# Substitutions in an antibody Fv modelled against a clostridial DUF2922 protein

The starting design is an antibody Fv that sits across the helices, strands and loops of a DUF2922 domain-containing protein from *Clostridium*. Every structure and binding verdict here is computed, not measured.

Target sequence: MIERTARMAFKDVAGKKTNLTIKDVKQDVLDADISALMNSVITNKLLQTESGDLIEMLEAHVITKETKKVDL

Starting design: VH: EVQLVQSGAEVKKPGASVKVSCKASGYDILFHDHHWVRQAPGQGLEWIGYIFPIFEITTYRRKFQGRVTMTADTSTSTVYMELSSLRSEDTAVYYCARLPGIGLFLINRAYWGQGTLVTVSS VL: DVQVTQSPSSLSASVGDRVTITCRSSQSVDEYNGNYLLSWYLHKPGKAPQLLIYEASKRASGVPDRFSGSGSGTDFTLTISSLQPEDFATYYCQQDDQGPITFGQGTKVEIK

Structure prediction before any mutation:
């Protein structure tokens, strides 16, 4: 079983790091798709913390987990 | 202003399919996950699945796998849910929604369509 | 599959009562920046569900102060400090696994 997760890091107005994580991302998602989403999150103020708005994209990763069932 | 407007009520026979539409306004559907939830008479809310267009994600609850298909048309700002091989127990109000959760697009609000009654009767 | 169980399934109460509803998940609820991805809804027949609480304890915009949420791990609570006539409804908890969603079976709050 292969699971892909997009993890996107932002900074809020207080300078704290906040992560947005999306499971079940398909194999052929583009870096441009991830950066477009992150830009939309900031521009349209889609995500808030207790401190307020997100103001900066910090980093993003696509994490791939492969789970192999072992017959015993 | 975010709005989700669903297609009208449907009456179907067992074995048929239904395709419910959800027209969105006030935002770009490409950048949001969209959930489908139903409520059968006398029952609780039941999550069916979601679509996240930009990532091409479709994920369905196991009991619906193989009977449900979700699609999105960004040019018309519309998401769809099609349920096939209908049975009487599929009689329910079907909602499209943007919910807190995936993406945590920090919707300190949820957005729900008005619901679409699908009646499956002989 | 994740299972989410609410308790009680129904209750009868009077205006002014304090009402407590619990939600238990079969697995630990995922966190976002230290906050649990668990929500509470109010649902009345013929209307769309209304979000009350997100991230376990945060009130949604426009939700009165009498609604509060708490909890951690697998056990969560919605409290209505003083029940009002408009609060007679069915309440649902929602667990989010960063995509897939599970609703509790619902708690019907009826007038005594």
């Amino acid at each position: 079983m292969i699971e892909r997760t997009a993890r996107m890091a932002f900074k809020d107005v207080a300078g704290k790091k906040t992560n947005l994580t999306i499971k079940d991302v398909k194999q052929d998602v583009l870096d441009a798709d991830i950066s477009a989403l992150m830009n939309s999150v900031i521009t349209n103020k889609l995500l808030q913390t207790e401190s307020g708005d997100l103001i900066e994209m910090l980093e993003a990763h696509v994490i791939t987990k492969e789970t192999k069932k072992v017959d015993l | 202003e975010v709005q989700l407007v669903q297609s009208g009520a449907e009456v179907k026979k067992p074995g048929a399919s239904v395709k419910v539409s959800c027209k969105a306004s006030g935002y770009d559907i490409l950048f949001h996950d969209h959930h489908w939830v139903r409520q059968a008479p006398g029952q609780g809310l039941e999550w069916i699945g979601y679509i996240f267009p930009i990532f091409e994600i479709t994920t369905y609850r196991r009991k619906f796998q193989g009977r449900v298909t979700m699609t999105a048309d960004t040019s018309t700002s519309t998401v769809y849910m099609e349920l096939s091989s209908l049975r009487s127990e599929d009689t329910a109000v079907y909602y499209c929604a943007r919910l807190p959760g995936i993406g945590l697009f920090l919707i300190n609000r949820a957005y729900w369509g008005q619901g679409t009654l699908v009646t499956v009767s002989s | 599959d994740v299972q989410v169980t609410q308790s009680p399934s129904s209750l009868s109460a009077s205006v002014g009562d304090r009402v407590t509803i619990t939600c238990r998940s079969s697995q630990s609820v995922d966190e976002y920046n230290g906050n649990y991805l668990l929500s509470w809804y109010l649902h009345k027949p013929g209307k769309a569900p209304q979000l009350l609480i997100y991230e376990a304890s945060k009130r949604a915009s426009g939700v009165p102060d009498r609604f509060s949420g708490s909890g951690s791990g697998t056990d969560f609570t919605l409290t209505i400090s003083s029940l009002q006539p408009e609060d007679f409804a069915t309440y649902y908890c929602q667990q989010d696994d960063q995509g897939p969603i599970t609703f509790g079976q619902g708690t019907k709050v009826e007038i005594k």

Numbering is sequential along each chain. The prefixes H: and L: mark the heavy and light chains, and target residues carry no prefix.

In CDR-H1, H:Phe31 lies against helical Ala36, Leu37 and Ser40, and H:His32 meets Leu46. CDR-H2 sets H:Phe52, H:Ile54 and H:Phe55 on a largely hydrophobic surface around Ile22 and Leu37, with H:Glu56 and H:Ile57 along the adjoining loop. CDR-H3 reaches Leu37, Leu46 and Leu47. The light chain covers Thr18, Asn19 and Thr21, and both L:Asp30 and L:Asp97 form salt bridges with Lys23. This design is the first reference, the standard that a variant must beat to replace it.

## Design 1: H:L106G and L:Y32I

The computed binding call for H:L106G with L:Y32I is a gain, and this design becomes the reference. H:Leu106 packs against Leu47 and shares a backbone hydrogen bond with Leu46, whereas glycine only grazes Gln48. Isoleucine likewise gives up the hydrogen bond from L:Tyr32 to the Asn19 backbone. However, H:Leu104 now settles against Leu47. A more flexible CDR-H3 may allow this, although neither substitution is tested alone.

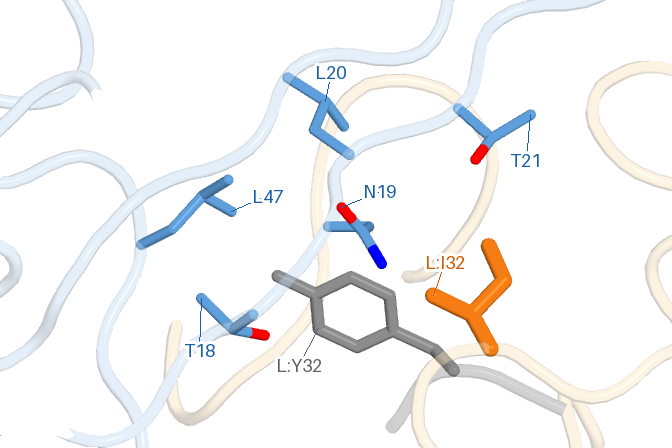
L:Y32I near Asn19 and Thr21, with the old side chain in gray, the new one in orange and target residues in blue. Each close-up shows one of several predicted models, with close polar atoms joined by dashes; the description keeps to bonds found in a majority of the models.

## Design 2: H:I54N and L:I32S

One would expect the H:I54N, L:I32S variant to bind far more weakly than the reference. H:Ile54 rests on Asp33, and L:Ile32 lightly touches Asn19 and Thr21. With both made polar, the Fv has no reliable placement, perhaps because nonpolar packing is lost.

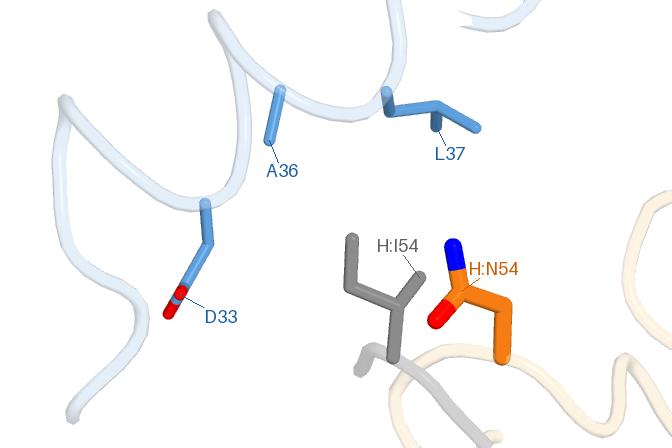
H:I54N beside Asp33, Ala36 and Leu37.

## Design 3: H:F31A, H:L104I and H:N108T

According to the model, combining H:F31A, H:L104I and H:N108T likely diminishes binding greatly. No convincing complex forms. Alanine removes the ring that covers Ala36, Leu37 and Ser40, a plausible cause, but isoleucine also reshapes the side chain facing Leu47. H:Asn108 has no consistent contact to lose.

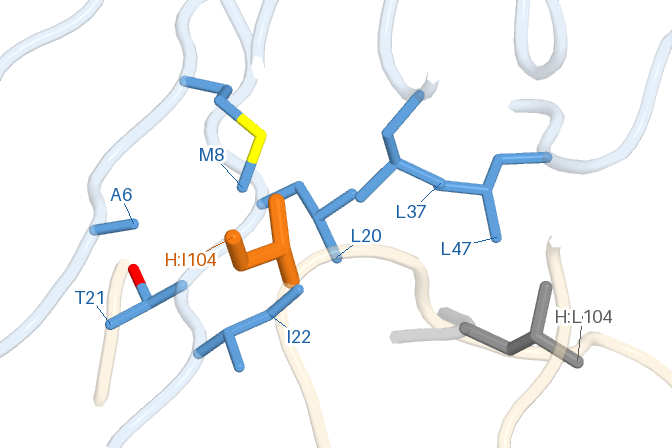
H:L104I overlaid on the reference pose, near Leu20, Ile22 and Leu47.

## Design 4: H:I54K, H:I57E and H:F105V

For H:I54K, H:I57E and H:F105V, the predicted result is a large loss. In the reference these positions meet Asp33, the Asp24–Val25 segment and Leu20, respectively. The variant cannot be placed with confidence, so repulsion between the new glutamate and Asp24 is only one possible explanation.

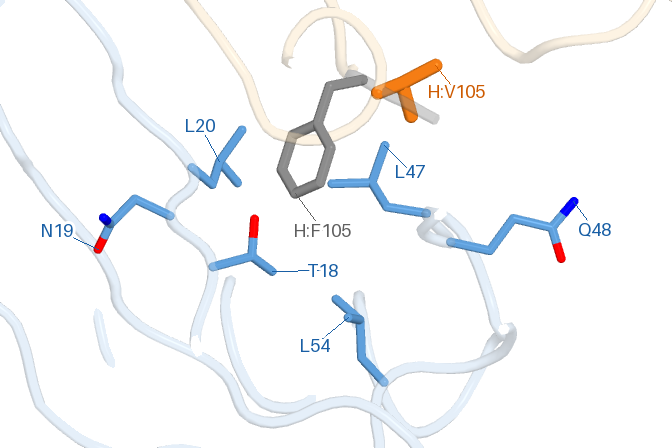
H:F105V with Leu20, Leu47 and Gln48.

## Design 5: H:F52V

The H:F52V variant is expected to bind much more weakly than the reference. H:Phe52 packs against Ile22, and this substitution alone leaves the binding mode uncertain. Valine is also hydrophobic, which suggests that the site needs the reach or flat shape of the ring.

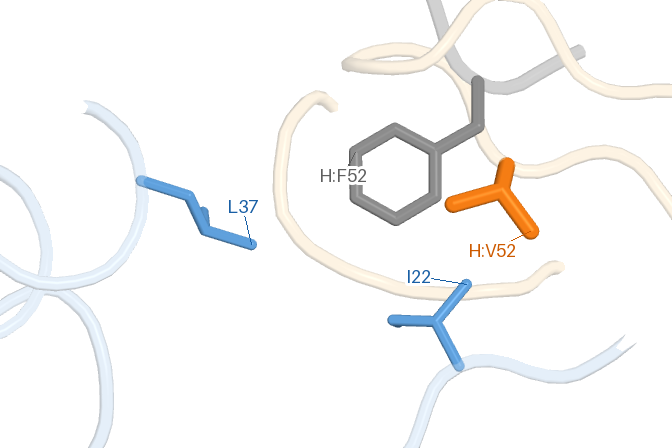
H:F52V facing Ile22 and Leu37.

## Design 6: H:F105L

The model indicates that H:F105L likely enhances binding, and the substitution is carried into the reference. Phenylalanine lies against Leu20, whereas leucine only brushes Leu46. The smaller side chain may let the loop sit more comfortably, but its own contacts do not explain the gain.

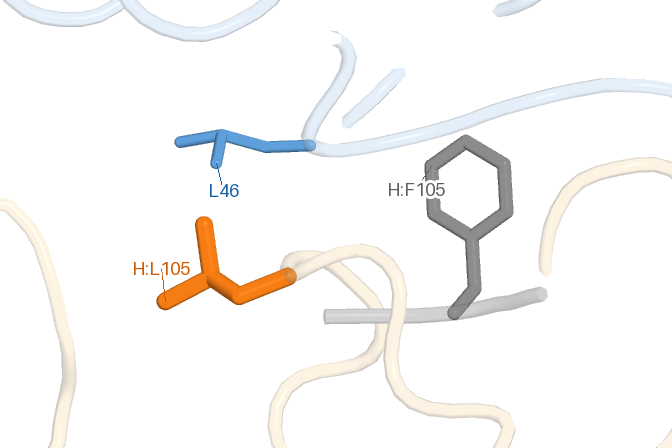
H:F105L near Leu46, with the earlier binder overlaid on the new pose.

## Design 7: H:I57W, H:L105I and L:Q98D

The modelled verdict on H:I57W, H:L105I and L:Q98D is a large loss, with no dependable pose. Tryptophan may be too bulky where H:Ile57 meets Asp24 and Val25. Aspartate also shortens the side chain lying on Thr21 and Lys23, and isoleucine alters the branching near Leu46, so the cause remains unresolved.

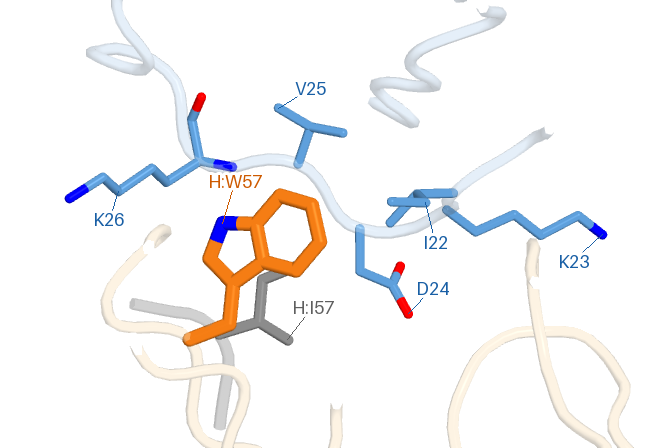
H:I57W alongside Asp24, Val25 and Lys26.

## Design 8: H:F31R, H:F52R and H:F55V

One would expect H:F31R, H:F52R and H:F55V together to weaken binding severely. The original rings converge on Leu37, with H:Phe55 also reaching Ile22, Val25, Val29, Asp33 and Ile34. Charged arginines and a short valine probably suit this mostly nonpolar surface poorly, and the Fv finds no clear position.

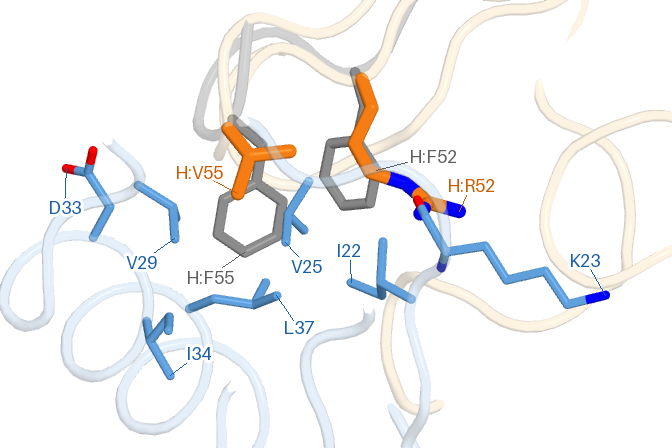
H:F55V and H:F52R superposed on the reference pose, near Ile22, Ile34 and Leu37.

## Design 9: H:Y50F, H:L104K and L:Q98L

By the model's account, H:Y50F with H:L104K and L:Q98L likely reduces binding sharply. H:Leu104 packs against Leu20 and Leu47, whereas lysine makes no stable contact, possibly because its charge is costly to bury. Position H:50 loses its light touch on Lys23, and L:Leu98 keeps Lys23 but not Thr21. The reference's salt bridge between H:Glu56 and Lys26 also disappears.

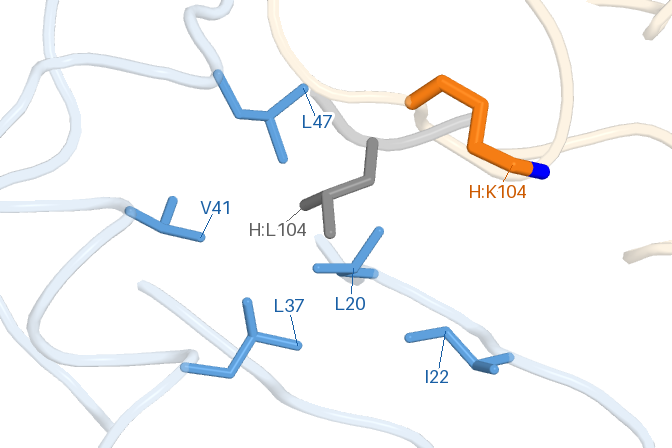
H:L104K among Leu20, Leu37, Val41 and Leu47.

## Design 10: H:E56F, H:I107V and L:N33G

The computed call for H:E56F, H:I107V and L:N33G is a large loss. Phenylalanine spreads over Lys26, Asp28 and Val29 but cannot form the Lys26 salt bridge. Glycine loosens the contact with Thr18, while H:Val107 still grazes Leu46. Elsewhere, H:Phe55 exchanges Asp33 for Met8, and L:Ile32 gains Leu47. The added packing apparently fails to offset what is lost.

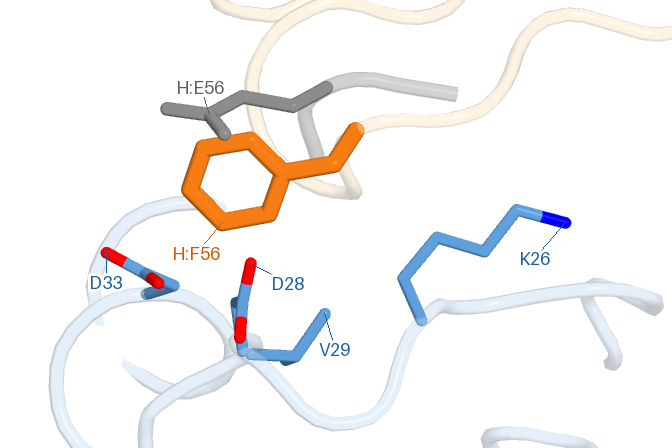
H:E56F beside Lys26, Asp28 and Val29.

## Design 11: H:E56Y and H:I102F

The H:E56Y, H:I102F variant is expected to bind more weakly than the reference. H:Phe102 turns a marginal contact with Ile22 into real packing, but tyrosine only skims Lys26 and Asp33. As in design 10, the missing salt bridge is a plausible contributor.

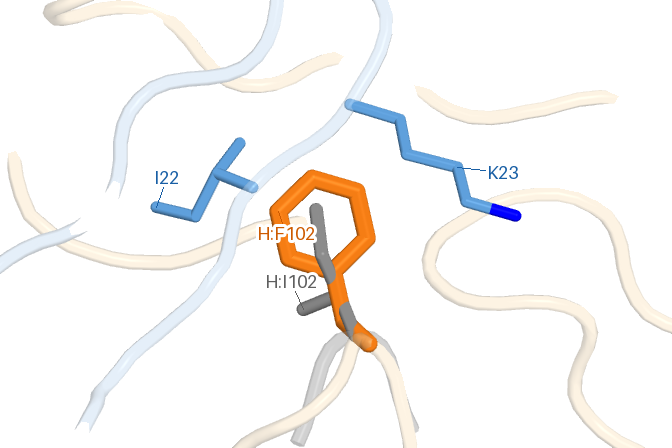
H:I102F next to Ile22 and Lys23.

## Design 12: H:F55Y and L:N35Y

The prediction is that H:F55Y with L:N35Y likely diminishes binding greatly. No well-defined pose emerges. The hydroxyl added at H:55 may be hard to accommodate among Ile22, Val29, Ile34 and Leu37, although enlarging L:Asn35, which just reaches Glu50, could also matter.

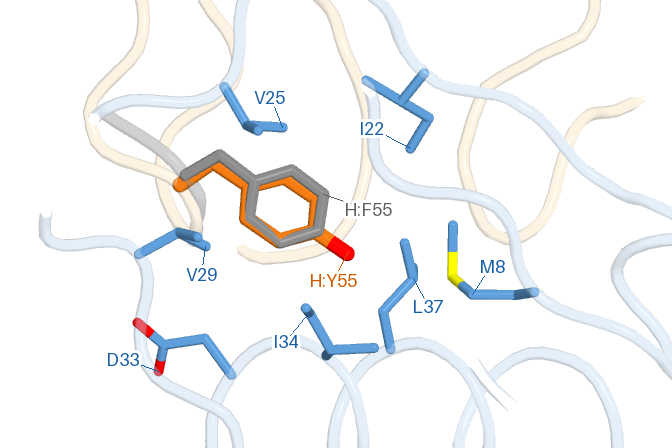
H:F55Y laid over the reference pose, among Ile22, Val29, Ile34 and Leu37.

## Design 13: H:G101L, H:I107L and L:D30K

For H:G101L, H:I107L and L:D30K, the predicted call is a gain, and all three enter the reference. Position H:101 has no steady target contact before or after, and H:107 remains marginal to Leu46. Lys23 loses its salt bridges to both L:Asp30 and L:Asp97, and L:Gln98 no longer packs against Thr21. These contacts do not account for the improvement.

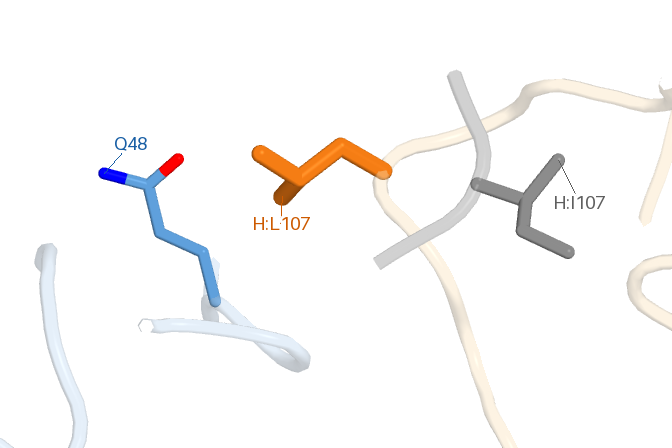
H:I107L near Gln48.

## Design 14: H:F31L, H:I102N and H:G103Y

One would expect far weaker binding from H:F31L, H:I102N and H:G103Y. Leucine retains Ala36 but not Leu37 or Ser40, asparagine loses the faint contact with Thr21 and Ile22, and tyrosine only brushes Asn19 and Leu20. The pose shifts, taking H:Phe55 off Asp33 and Ile34 and H:Leu104 off Leu20. Reduced helix coverage or new bulk at H:103 could be responsible.

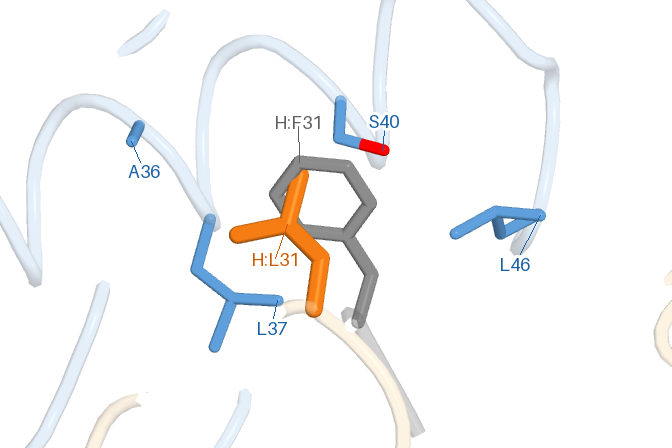
H:F31L with Ala36, Leu37 and Ser40.

## Design 15: H:F55Y, H:L105F and L:N33T

In the model, H:F55Y with H:L105F and L:N33T likely impairs binding severely, leaving no trustworthy pose. The design again adds a hydroxyl at the nonpolar H:Phe55 site. It also reverses the substitution favored in design 6 and replaces L:Asn33, which now hydrogen-bonds to Asn19. Any of these could contribute.

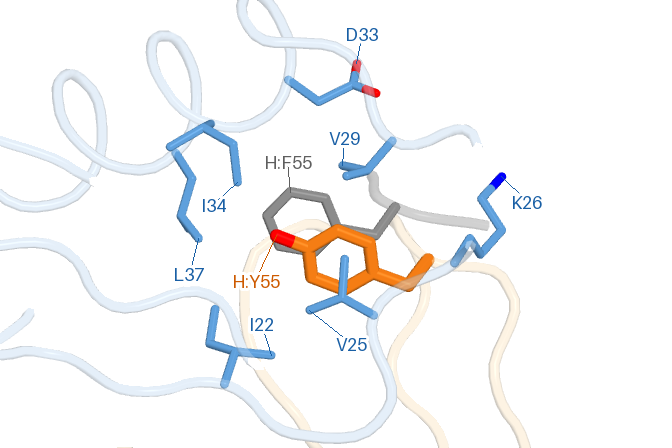
H:F55Y near Ile22, Val25, Ile34 and Leu37.

## Design 16: H:F52N, L:I32Q and L:G99D

The binding prediction for H:F52N, L:I32Q and L:G99D is a large loss, and the complex is poorly defined. In the reference, L:Ile32 only grazes Arg7 and Thr21, as L:Gly99 does Lys23. Given design 5, removing the H:Phe52 ring from Ile22 is the likeliest cause.

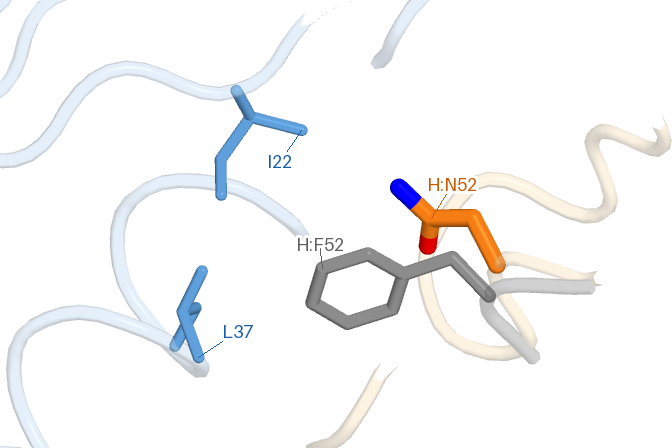
H:F52N overlaid on the reference pose, beside Ile22 and Leu37.

## Design 17: H:F52V

On the current reference, H:F52V is again expected to weaken binding greatly. This time a pose is obtained, and valine holds no stable contact with Ile22 or any other target residue. H:Ile54 picks up Leu37 without making good the loss, which supports the inference that valine is too short.

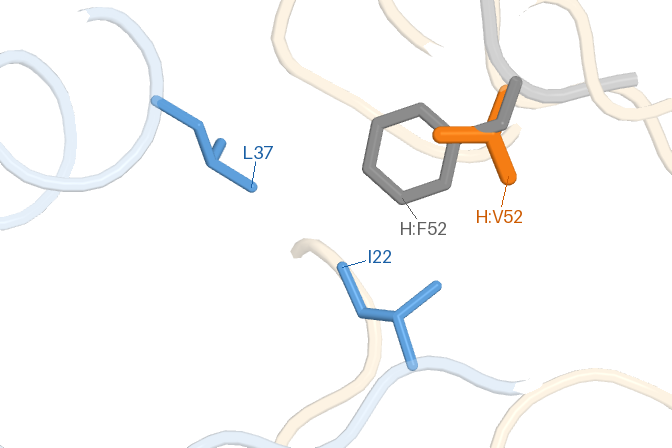
H:F52V with Ile22 and Leu37.

## Design 18: H:Y50A, H:I54V and H:G103H

From what the model says, H:Y50A with H:I54V and H:G103H likely lowers binding sharply. Alanine removes a ring bordering Lys23 and Asp24, valine trims the side chain on Asp33, and histidine adds bulk near Leu20 and Thr21. Both lost packing and crowding are plausible, but there is no reliable pose to distinguish them.

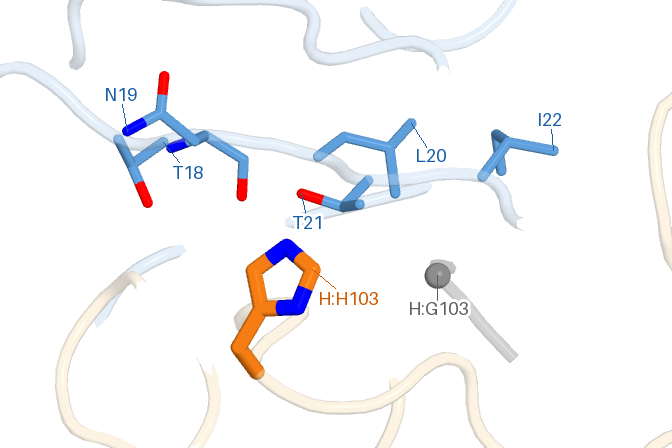
H:G103H superposed on the reference pose, near Asn19, Leu20 and Thr21.

## The resulting design and the target's preferences

Design 13 is the best of the series and is predicted to bind far better than the start, with a confidently modelled interface. It carries H:G101L, H:F105L, H:L106G, H:I107L, L:D30K and L:Y32I.

Final design: VH: EVQLVQSGAEVKKPGASVKVSCKASGYDILFHDHHWVRQAPGQGLEWIGYIFPIFEITTYRRKFQGRVTMTADTSTSTVYMELSSLRSEDTAVYYCARLPLIGLLGLNRAYWGQGTLVTVSS VL: DVQVTQSPSSLSASVGDRVTITCRSSQSVKEINGNYLLSWYLHKPGKAPQLLIYEASKRASGVPDRFSGSGSGTDFTLTISSLQPEDFATYYCQQDDQGPITFGQGTKVEIK

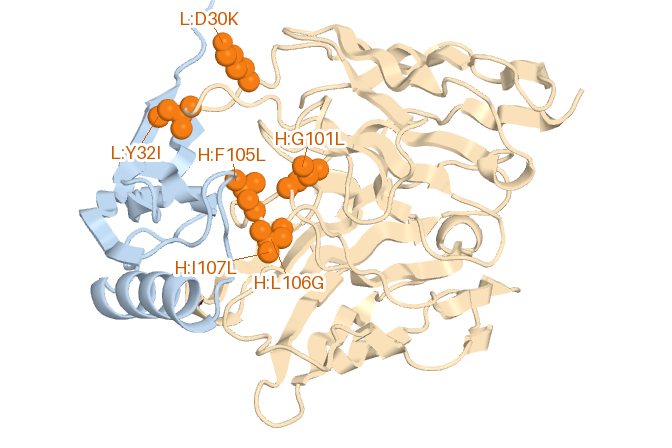
The whole final complex, with the target in pale blue, the binder in pale orange and side chains that differ from the start as orange spheres.

The predictions favor phenylalanines over the target's hydrophobic surface: H:Phe31 on Ala36, Leu37 and Ser40, H:Phe52 on Ile22, and H:Phe55 among Ile22, Val29, Asp33, Ile34 and Leu37. The evidence is firmest for H:Phe52, the only one of these substituted alone. Around the rings, the favored design keeps aliphatic packing from H:Ile54 on Asp33, H:Ile57 on Asp24 and Val25, and H:Leu104 on Leu20, with H:His32 against Leu46. At the polar edge, an acidic H:Glu56 pairs with Lys26 and L:Asn33 hydrogen-bonds to Asn19, whereas the salt bridges to Lys23 appear dispensable.

In CDR-H3, the predictions prefer leucine to phenylalanine at H:105 and accept glycine at H:106. Mostly on the evidence of combined substitutions, they argue against bulk at H:Gly103, aromatic replacements for H:Glu56, and smaller, polar or charged side chains at the hydrophobic positions that carry the interface, including even tyrosine in place of H:Phe55.